Single edits to a nanobody modeled against the ClpS adaptor

The target is ClpS, the adaptor of the ATP-dependent Clp protease, from a Bacteroidales bacterium.

Target sequence: MKTSPKKQENIHISNRTEHCLILHNDSKNTFEFIIESLVDLCHHDPYQASQCALIAHYKGKCDIKKGMLEDLELLVKSFNKRGIVVTIE

The site comprises strand residue L23, a polar loop running from N25 to T30, and two helical stretches. One stretch presents F31, E32, I34 and I35, and the other P46, Y47, S50, Q51 and A53 through Y58. The binder is a nanobody (VHH) of 118 residues.

Starting binder sequence: QVQLVESGGGLVQAGGSLRLSCVVSGSIFSLHTYGWYRQAPGKQRELVAAITSGGYTFYVDSVKGRFTISKDNAKKTVYLQMNSLKPEDTADYFCNLILRMDAESGVWGQGTQVTVSS

Predicted structure:
């Protein structure tokens, strides 16, 4: 009798539901740096970036990008490298 | 040191207009984002409008279509044109150099009072 090695299947059921990347206000980053980072990382035009930053300033947070979880996780890493805290919902 | 001085407040009847000015000194004016905030008695200070260093504007819903924020880099001045004024617009209006994502880190002026009578 031969025992087969266990097959590890990474059935990565990619979440087909779009998730949302959330920018939070903070007391560390300058307002202009946040706008530049939205343009650089999320490819917002300057109007969108300005609106998102001002909404987060005014309301405490703002949805800044929708997408698949895997793509948003890469963006979280990029924002973290800049010292900017974002979350996925 | 950075200073902001507001002016242009006053008493006006409902439906009237006022233009507020905020003169900024002690900084490189064109590199910053500025906001107008207001505080009614017993209420917290709230954002009304903002203009970024690049000239993009933002308005809260209650003032859209009635208020216009603008700036003049040569005069180092931020303006708030307020039209179709309502009694609920009565407040102290403050100019702020928005330094960080939170408003409390910014540099504030002393304010100018706007009173709208019915």
């Amino acid at each position: 009798m031969k025992t087969s090695p266990k097959k590890q299947e990474n059935i990565h059921i990619s979440n087909r539901t779009e998730h949302c990347l959330i920018l939070h206000n903070d007391s560390k980053n300058t307002f202009e740096f946040i706008i530049e980072s939205l343009v650089d990382l999320c490819h917002h035009d300057p109007y969108q970036a300005s609106q998102c930053a001002l909404i987060a300033h005014y309301k405490g947070k703002c949805d800044i990008k929708k997408g698949m979880l895997e793509d948003l996780e890469l963006l979280v890493k990029s924002f973290n490298k800049r010292g900017i805290v974002v979350t996925i919902e | 040191q950075v200073q902001l001085v507001e002016s242009g407040g006053g008493l006006v009847q409902a439906g009237g207009s006022l233009r507020l000015s905020c003169v900024v000194s002690g900084s490189i004016f064109s590199l910053h984002t500025y906001g107008w905030y207001r505080q009614a008695p017993g209420k917290q200070r709230e954002l009304v409008a903002a203009i970024t260093s690049g000239g993009y504007t933002f308005y809260v819903d209650s003032v859209k279509g009635r208020f216009t924020i603008s700036k003049d880099n040569a005069k180092k001045t931020v303006y708030l044109q307020m039209n179709s004024l309502k009694p609920e617009d009565t407040a102290d209006y403050f100019c702020n150099l928005i330094l960080r994502m939170d408003a409390e880190s910014g540099v504030w002026g002393q304010g100018t009072q706007v009173t709208v009578s019915s």

Numbering is sequential along each chain and follows no antibody scheme. All structures here are models, and every statement about binding is a computed prediction, not a measurement. Each round makes an edit to the template, meaning the best design so far, and is judged against it.

Round 1. T33Y, in CDR1, underperforms in silico. The original threonine rests against target F31 and hydrogen-bonds to target E32, both directly and through the backbone. The tyrosine variant yields no reliable model of the complex, so its contacts cannot be compared. A plausible inference is that a phenol ring is too large for a spot where the binder's main chain approaches the target so closely. The starting design remains the template.

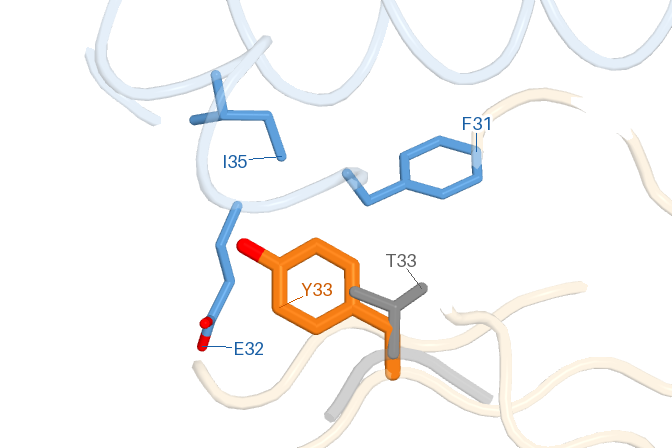
Close-up of T33Y with target F31, E32 and I35, showing the old side chain in gray, the new one in orange and the target's residues in blue. The close-ups each come from a single predicted structure, whose polar contacts are dashed; the description keeps to bonds found in a majority of the models.

Round 2. With S53R, in CDR2, predicted affinity increases. Serine only grazes target E32, whereas the longer arginine lies against it. A positive side chain beside a glutamate is a reasonable source of the gain, although this model shows no salt bridge. The improvement comes even though binder T33 loses its backbone hydrogen bond to E32 and binder F58 loses contact with target Y58. R53 is carried forward.

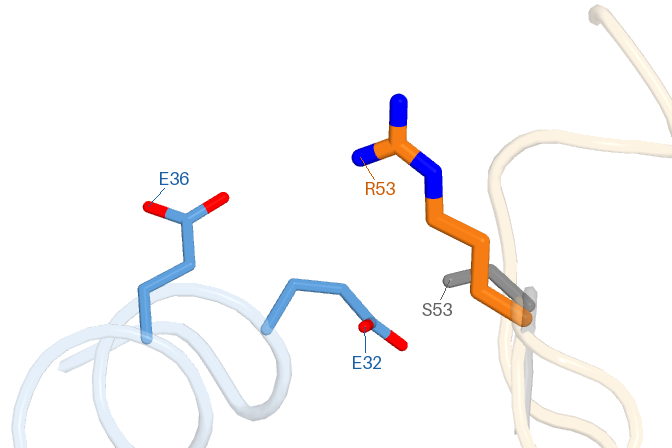
The S53R edit, drawn with target E32 and E36.

Round 3. A50L, in CDR2, ranks far worse. Alanine and leucine both touch target L54, so the added carbons find no new partner. Binder T33 and M101 gain backbone hydrogen bonds, but CDR3 loosens in other places: I98 leaves target H57, L99 loses its main-chain bond to target F31, and M101 no longer rests on target D26. The larger side chain may act as a wedge in an already filled space. A50 is retained.

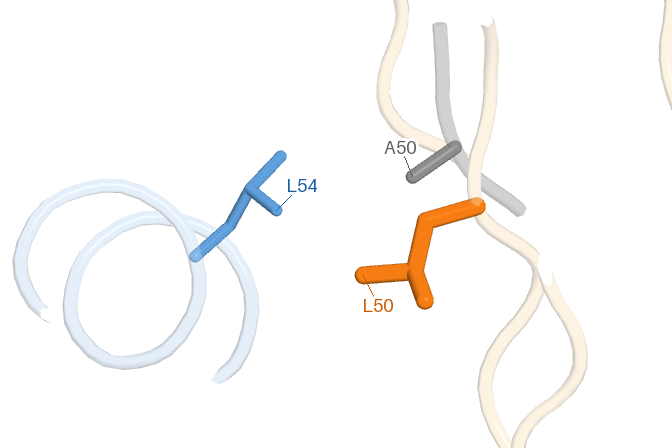
The A50L edit beside target L54.

Round 4. The variant carrying I98M, in CDR3, is expected to be a stronger binder. Methionine has the same partners as isoleucine, target F31 and H57, and the differences appear elsewhere. Binder T33 recovers its backbone bond to target E32, binder F58 again meets target Y58, and M101 gains a main-chain bond with target N29. An unbranched, flexible side chain may fit the two rings more easily and let the surrounding interface settle. The template now contains R53 and M98.

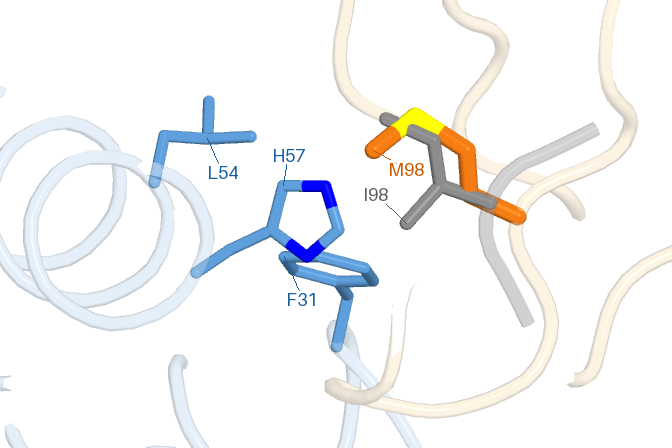
Close-up of I98M with target F31, L54 and H57.

Round 5. For F58Y, in CDR2, predicted binding is greatly reduced. The binder's phenylalanine covers a largely hydrophobic patch formed by target L54, I55 and Y58. Tyrosine keeps L54 and I55 but loses the target's Y58, and binder T52 comes away from target I35. Since the only chemical change is a hydroxyl group, the patch appears to accommodate the extra bulk or polarity at the ring tip poorly. The edit is discarded.

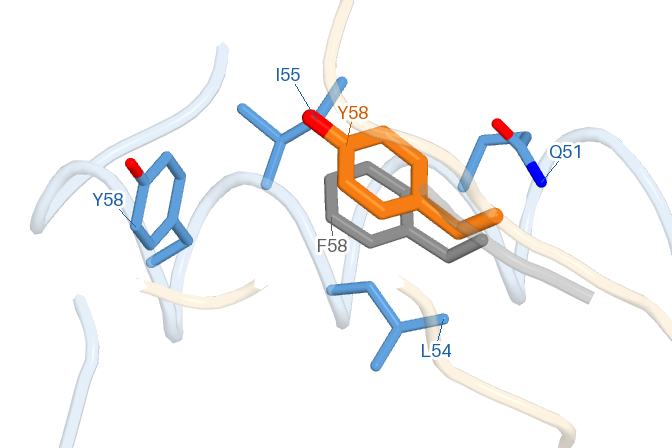
The F58Y edit with target Q51, L54, I55 and Y58.

Round 6. F58L ranks worse than the template. Leucine preserves the contacts with target L54 and I55 but does not reach target Y58, and a new contact between binder T52 and L54 fails to make up the difference. Hydrophobicity alone therefore seems insufficient, and the length and flat face of the phenyl ring probably matter too. The binder keeps F58.

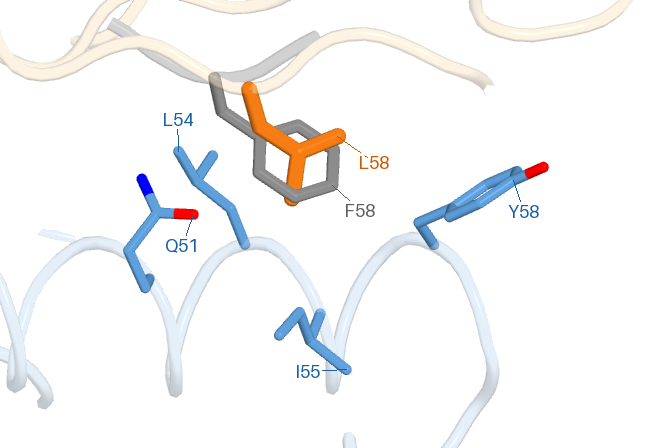
Target Q51, L54, I55 and Y58 around the F58L edit.

Round 7. R100H, in CDR3, leaves predicted binding essentially unchanged. Arginine runs along target S27, K28 and N29 and hydrogen-bonds to the backbone of K28. Histidine gives up that bond but covers the same residues and adds T30, while binder M101 loses contact with target D26. The trade seems even, suggesting that this polar loop does not specifically require arginine's charge. R100 stays in the template.

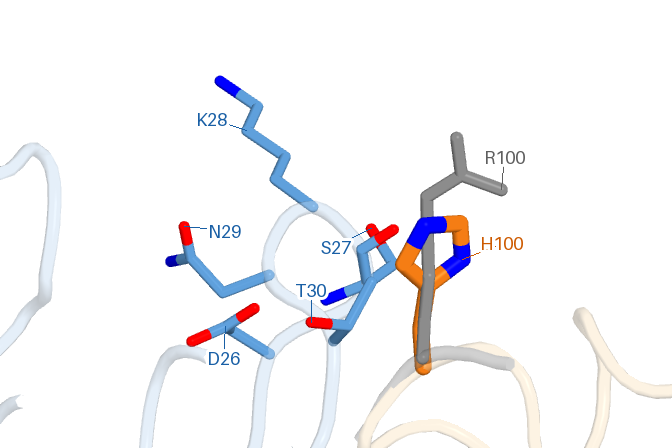
Close-up of R100H with the target loop from D26 to T30.

Round 8. Predicted affinity decreases with L99P, in CDR3. Neither leucine nor proline makes more than glancing contact with target N29, T30 and F31, so side-chain packing does not explain the result. The backbone bond to target E32 passes from binder T33 to R53, and M101 loses contact with target N25. Proline restricts the main chain and lacks an amide hydrogen, which may be unhelpful in a segment that engages the target through its backbone. L99 is kept.

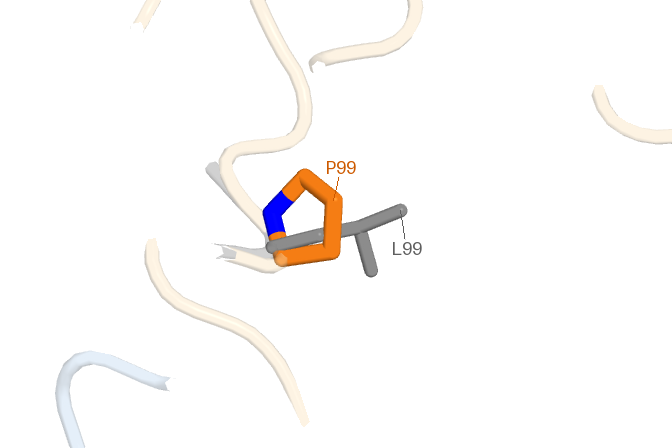
Close-up of L99P, with no target residue near enough to be drawn.

Round 9. F58W is expected to give a weaker binder. Tryptophan touches target L54 and Y58 but loses I55, which phenylalanine also covers. Binder framework residue E46 newly contacts and hydrogen-bonds to target Y58, and the backbone bond to target E32 again moves from T33 to R53. The larger ring apparently sits differently on the patch, and the added contacts do not compensate. The template is unaltered.

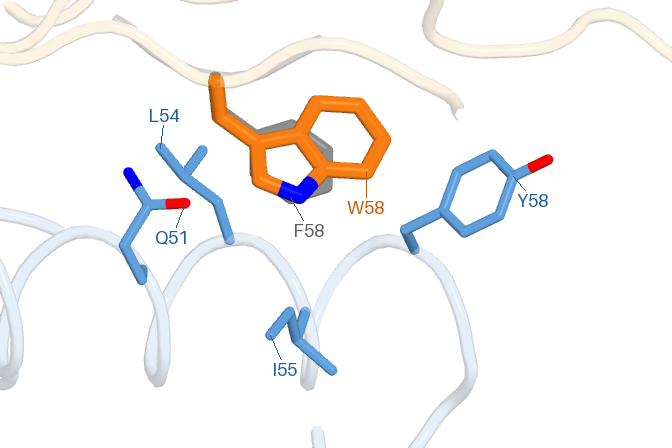
The F58W edit, shown with target Q51, L54, I55 and Y58.

Round 10. T33L ranks about level with the template. Leucine lies against target F31 and E32 but makes neither of threonine's hydrogen bonds to E32. Binder R53 now forms a salt bridge with that glutamate, which may offset the loss. The interface also sheds contacts between binder T52 and target I35, binder F58 and target Y58, and binder R100 and target S27. With no net gain, T33 remains.

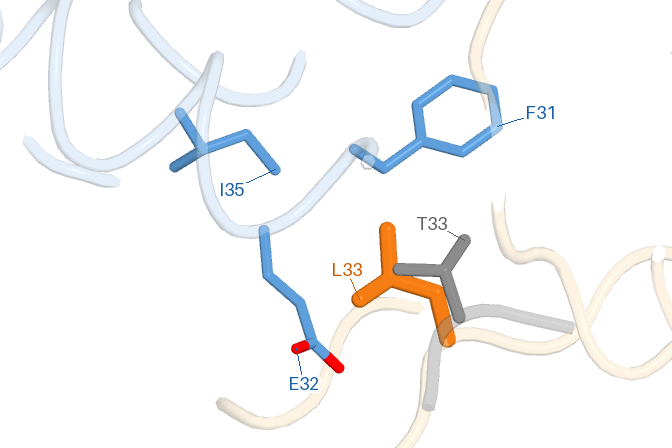
Close-up of T33L with target F31, E32 and I35.

Round 11. A50W underperforms in silico by a wide margin. Alanine's methyl group sits against target L54, whereas the tryptophan variant cannot be placed on the target with confidence. Taken with the leucine in round 3, this suggests that position 50 has little spare room, even for hydrophobic groups that might otherwise suit L54. The edit is not adopted.

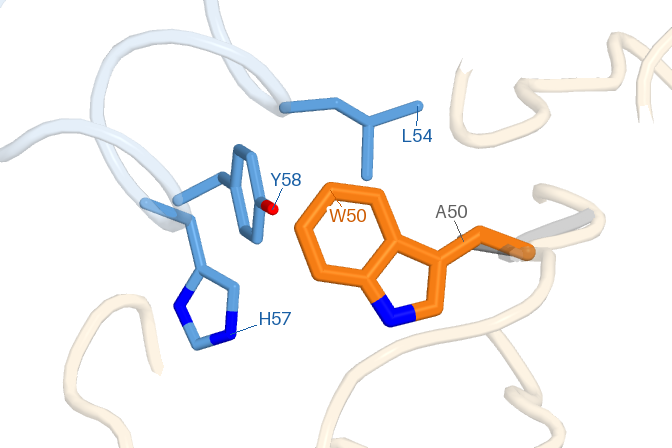
The A50W edit with target L54, H57 and Y58.

Round 12. M101I, in CDR3, outperforms the template in silico. Methionine occupies a pocket bordered by target N25, D26, F31, I34, A53 and A56. Isoleucine keeps N25, I34 and A53, exchanges the others for S27 and H57, and preserves the backbone hydrogen bonds to N29 and H57. Binder D102 now rests on target D26 in place of a main-chain bond to it, and R100 leaves target S27.

The contacts do not clearly account for the gain, but a compact, branched side chain may fill the pocket with less loss of flexibility. I101 joins R53 and M98 in the template.

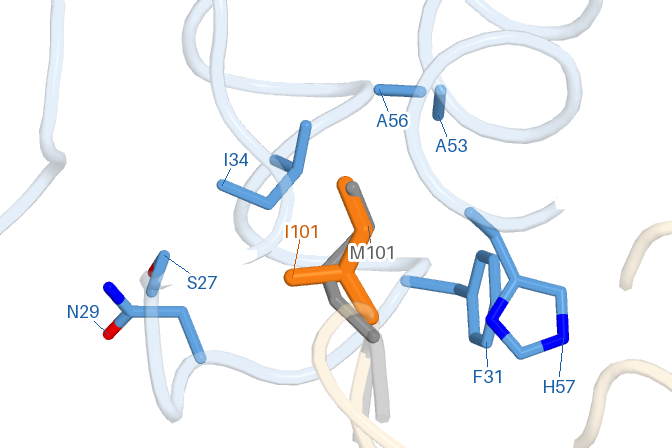
Close-up of M101I with target S27, N29, F31, I34, A53, A56 and H57.

Round 13. With I101K, predicted affinity decreases sharply. Lysine keeps the backbone bond to target H57 and pairs its main chain with D26 instead of N29, but it loses all of isoleucine's packing, including that on I34 and A53. Its neighbors suffer too: binder L99 loses its main-chain bond to target F31, R100 leaves K28, and D102 leaves D26. A new contact of T33 with F31 is little compensation. Despite its polar rim, the pocket seems to favor a nonpolar occupant, and I101 is retained.

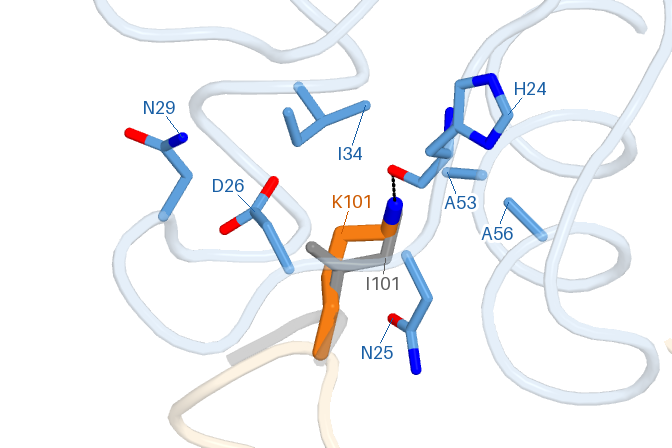
The I101K edit with target H24, N25, D26, N29, I34, A53 and A56.

Round 14. F58H ranks far worse. Phenylalanine's contacts with target L54, I55 and Y58 cannot be compared with those of histidine, because the variant gives no dependable bound model. The smaller, more polar imidazole is presumably a poor match for this hydrophobic surface. As with tyrosine and tryptophan, aromatic character is not enough, and F58 stays.

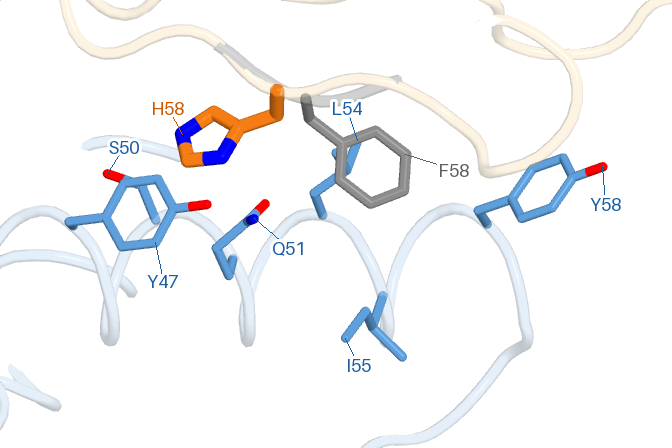
Close-up of F58H with target Y47, S50, Q51, L54, I55 and Y58.

Round 15. T33L, now made on the template containing I101, reduces predicted binding. Leucine trades threonine's hydrogen bonds to target E32 for contact with F31. Binder T52 loses target I35, I101 shifts from target S27 to D26, and D102 regains its main-chain bond with D26. Unlike in round 10, R53 gains no salt bridge with E32, which may be why the same edit is costly here. T33 is kept.

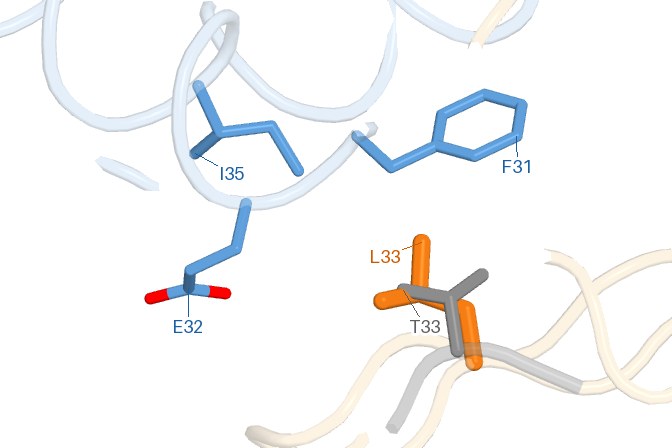
The T33L edit on the I101 template, with target F31, E32 and I35.

Round 16. Predicted binding is about the same after T52V, in CDR2. Valine resembles threonine in shape, keeps the contact with target I35 and adds one with S50, while binder I101 loses target S27. The threonine hydroxyl thus appears to contribute little, and replacing it with a methyl brings no clear benefit. The template retains T52.

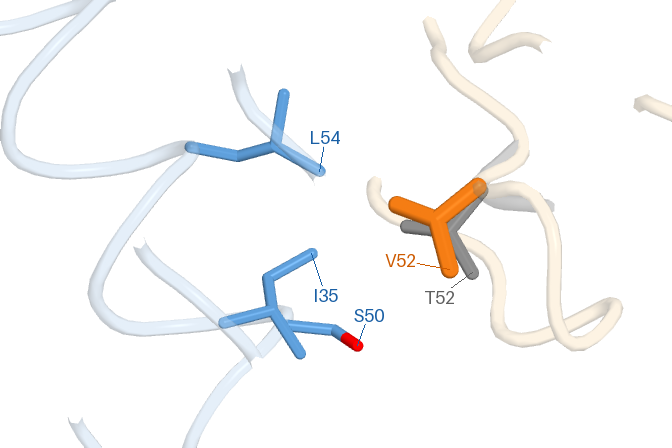
Close-up of T52V with target I35, S50 and L54.

Round 17. F58L, repeated on the I101 template, is expected to be a much weaker binder. Leucine again holds target L54 and I55 but misses target Y58. New contacts of binder T33 with target F31 and of T52 with target L54 do not rescue it. The direction agrees with round 6 and supports a need to cover the whole patch, though the contacts do not explain why the penalty is larger. The edit is dropped.

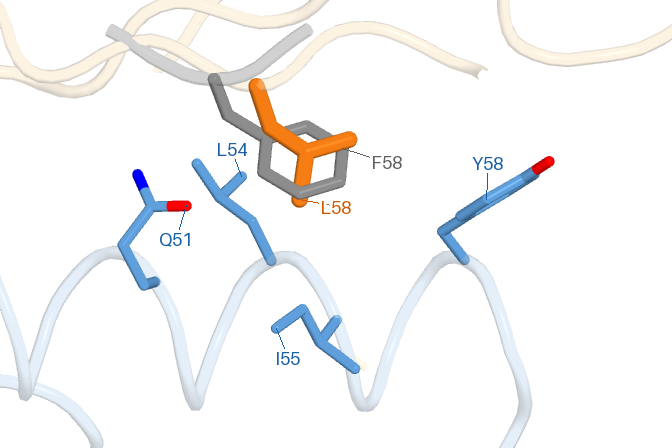
The F58L edit on the I101 template, with target Q51, L54, I55 and Y58.

The best design is the one from round 12, which combines S53R, I98M and M101I. It ranks far better than the starting nanobody, and its interface is predicted with confidence.

Final binder sequence: QVQLVESGGGLVQAGGSLRLSCVVSGSIFSLHTYGWYRQAPGKQRELVAAITRGGYTFYVDSVKGRFTISKDNAKKTVYLQMNSLKPEDTADYFCNLMLRIDAESGVWGQGTQVTVSS

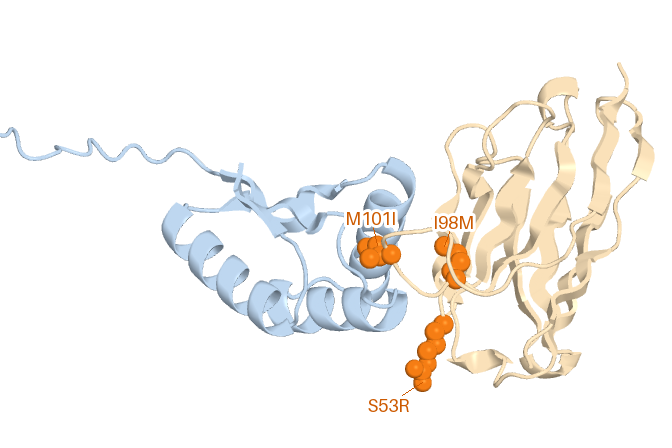
The whole final complex, with the target in pale blue, the binder in pale orange and the side chains that differ from the start as orange spheres.

For this target, the predictions favor a CDR3 that follows the N25 to F31 segment and makes backbone hydrogen bonds from binder positions 99 and 101. Position 101 does best with a compact hydrophobe, isoleucine, against target I34 and A53, and position 98 prefers methionine to isoleucine beside target F31. Near target E32, the favored pair is a small hydrogen-bonding threonine at 33 and an arginine at 53. On the other helical stretch, phenylalanine at 58 is the only residue tried that is seen to cover target L54, I55 and Y58 together, and a small alanine at 50 suits the approach to L54.

Other modeled contacts come from positions that were never edited, so their preferences are unknown. Binder Y37 bonds to target H57, L47 and V60 meet target Y58, Y56 lies on target P46, Y47 and S50, T57 bonds through the backbone to target Q51, and D102 rests on target D26 and S27.

There is some latitude at 52 and 100, where valine and histidine, respectively, are roughly neutral. The predictions argue against bulk at 50, tyrosine or leucine at 33, proline at 99, lysine at 101, and replacing the phenylalanine at 58 with a smaller, larger or more polar side chain.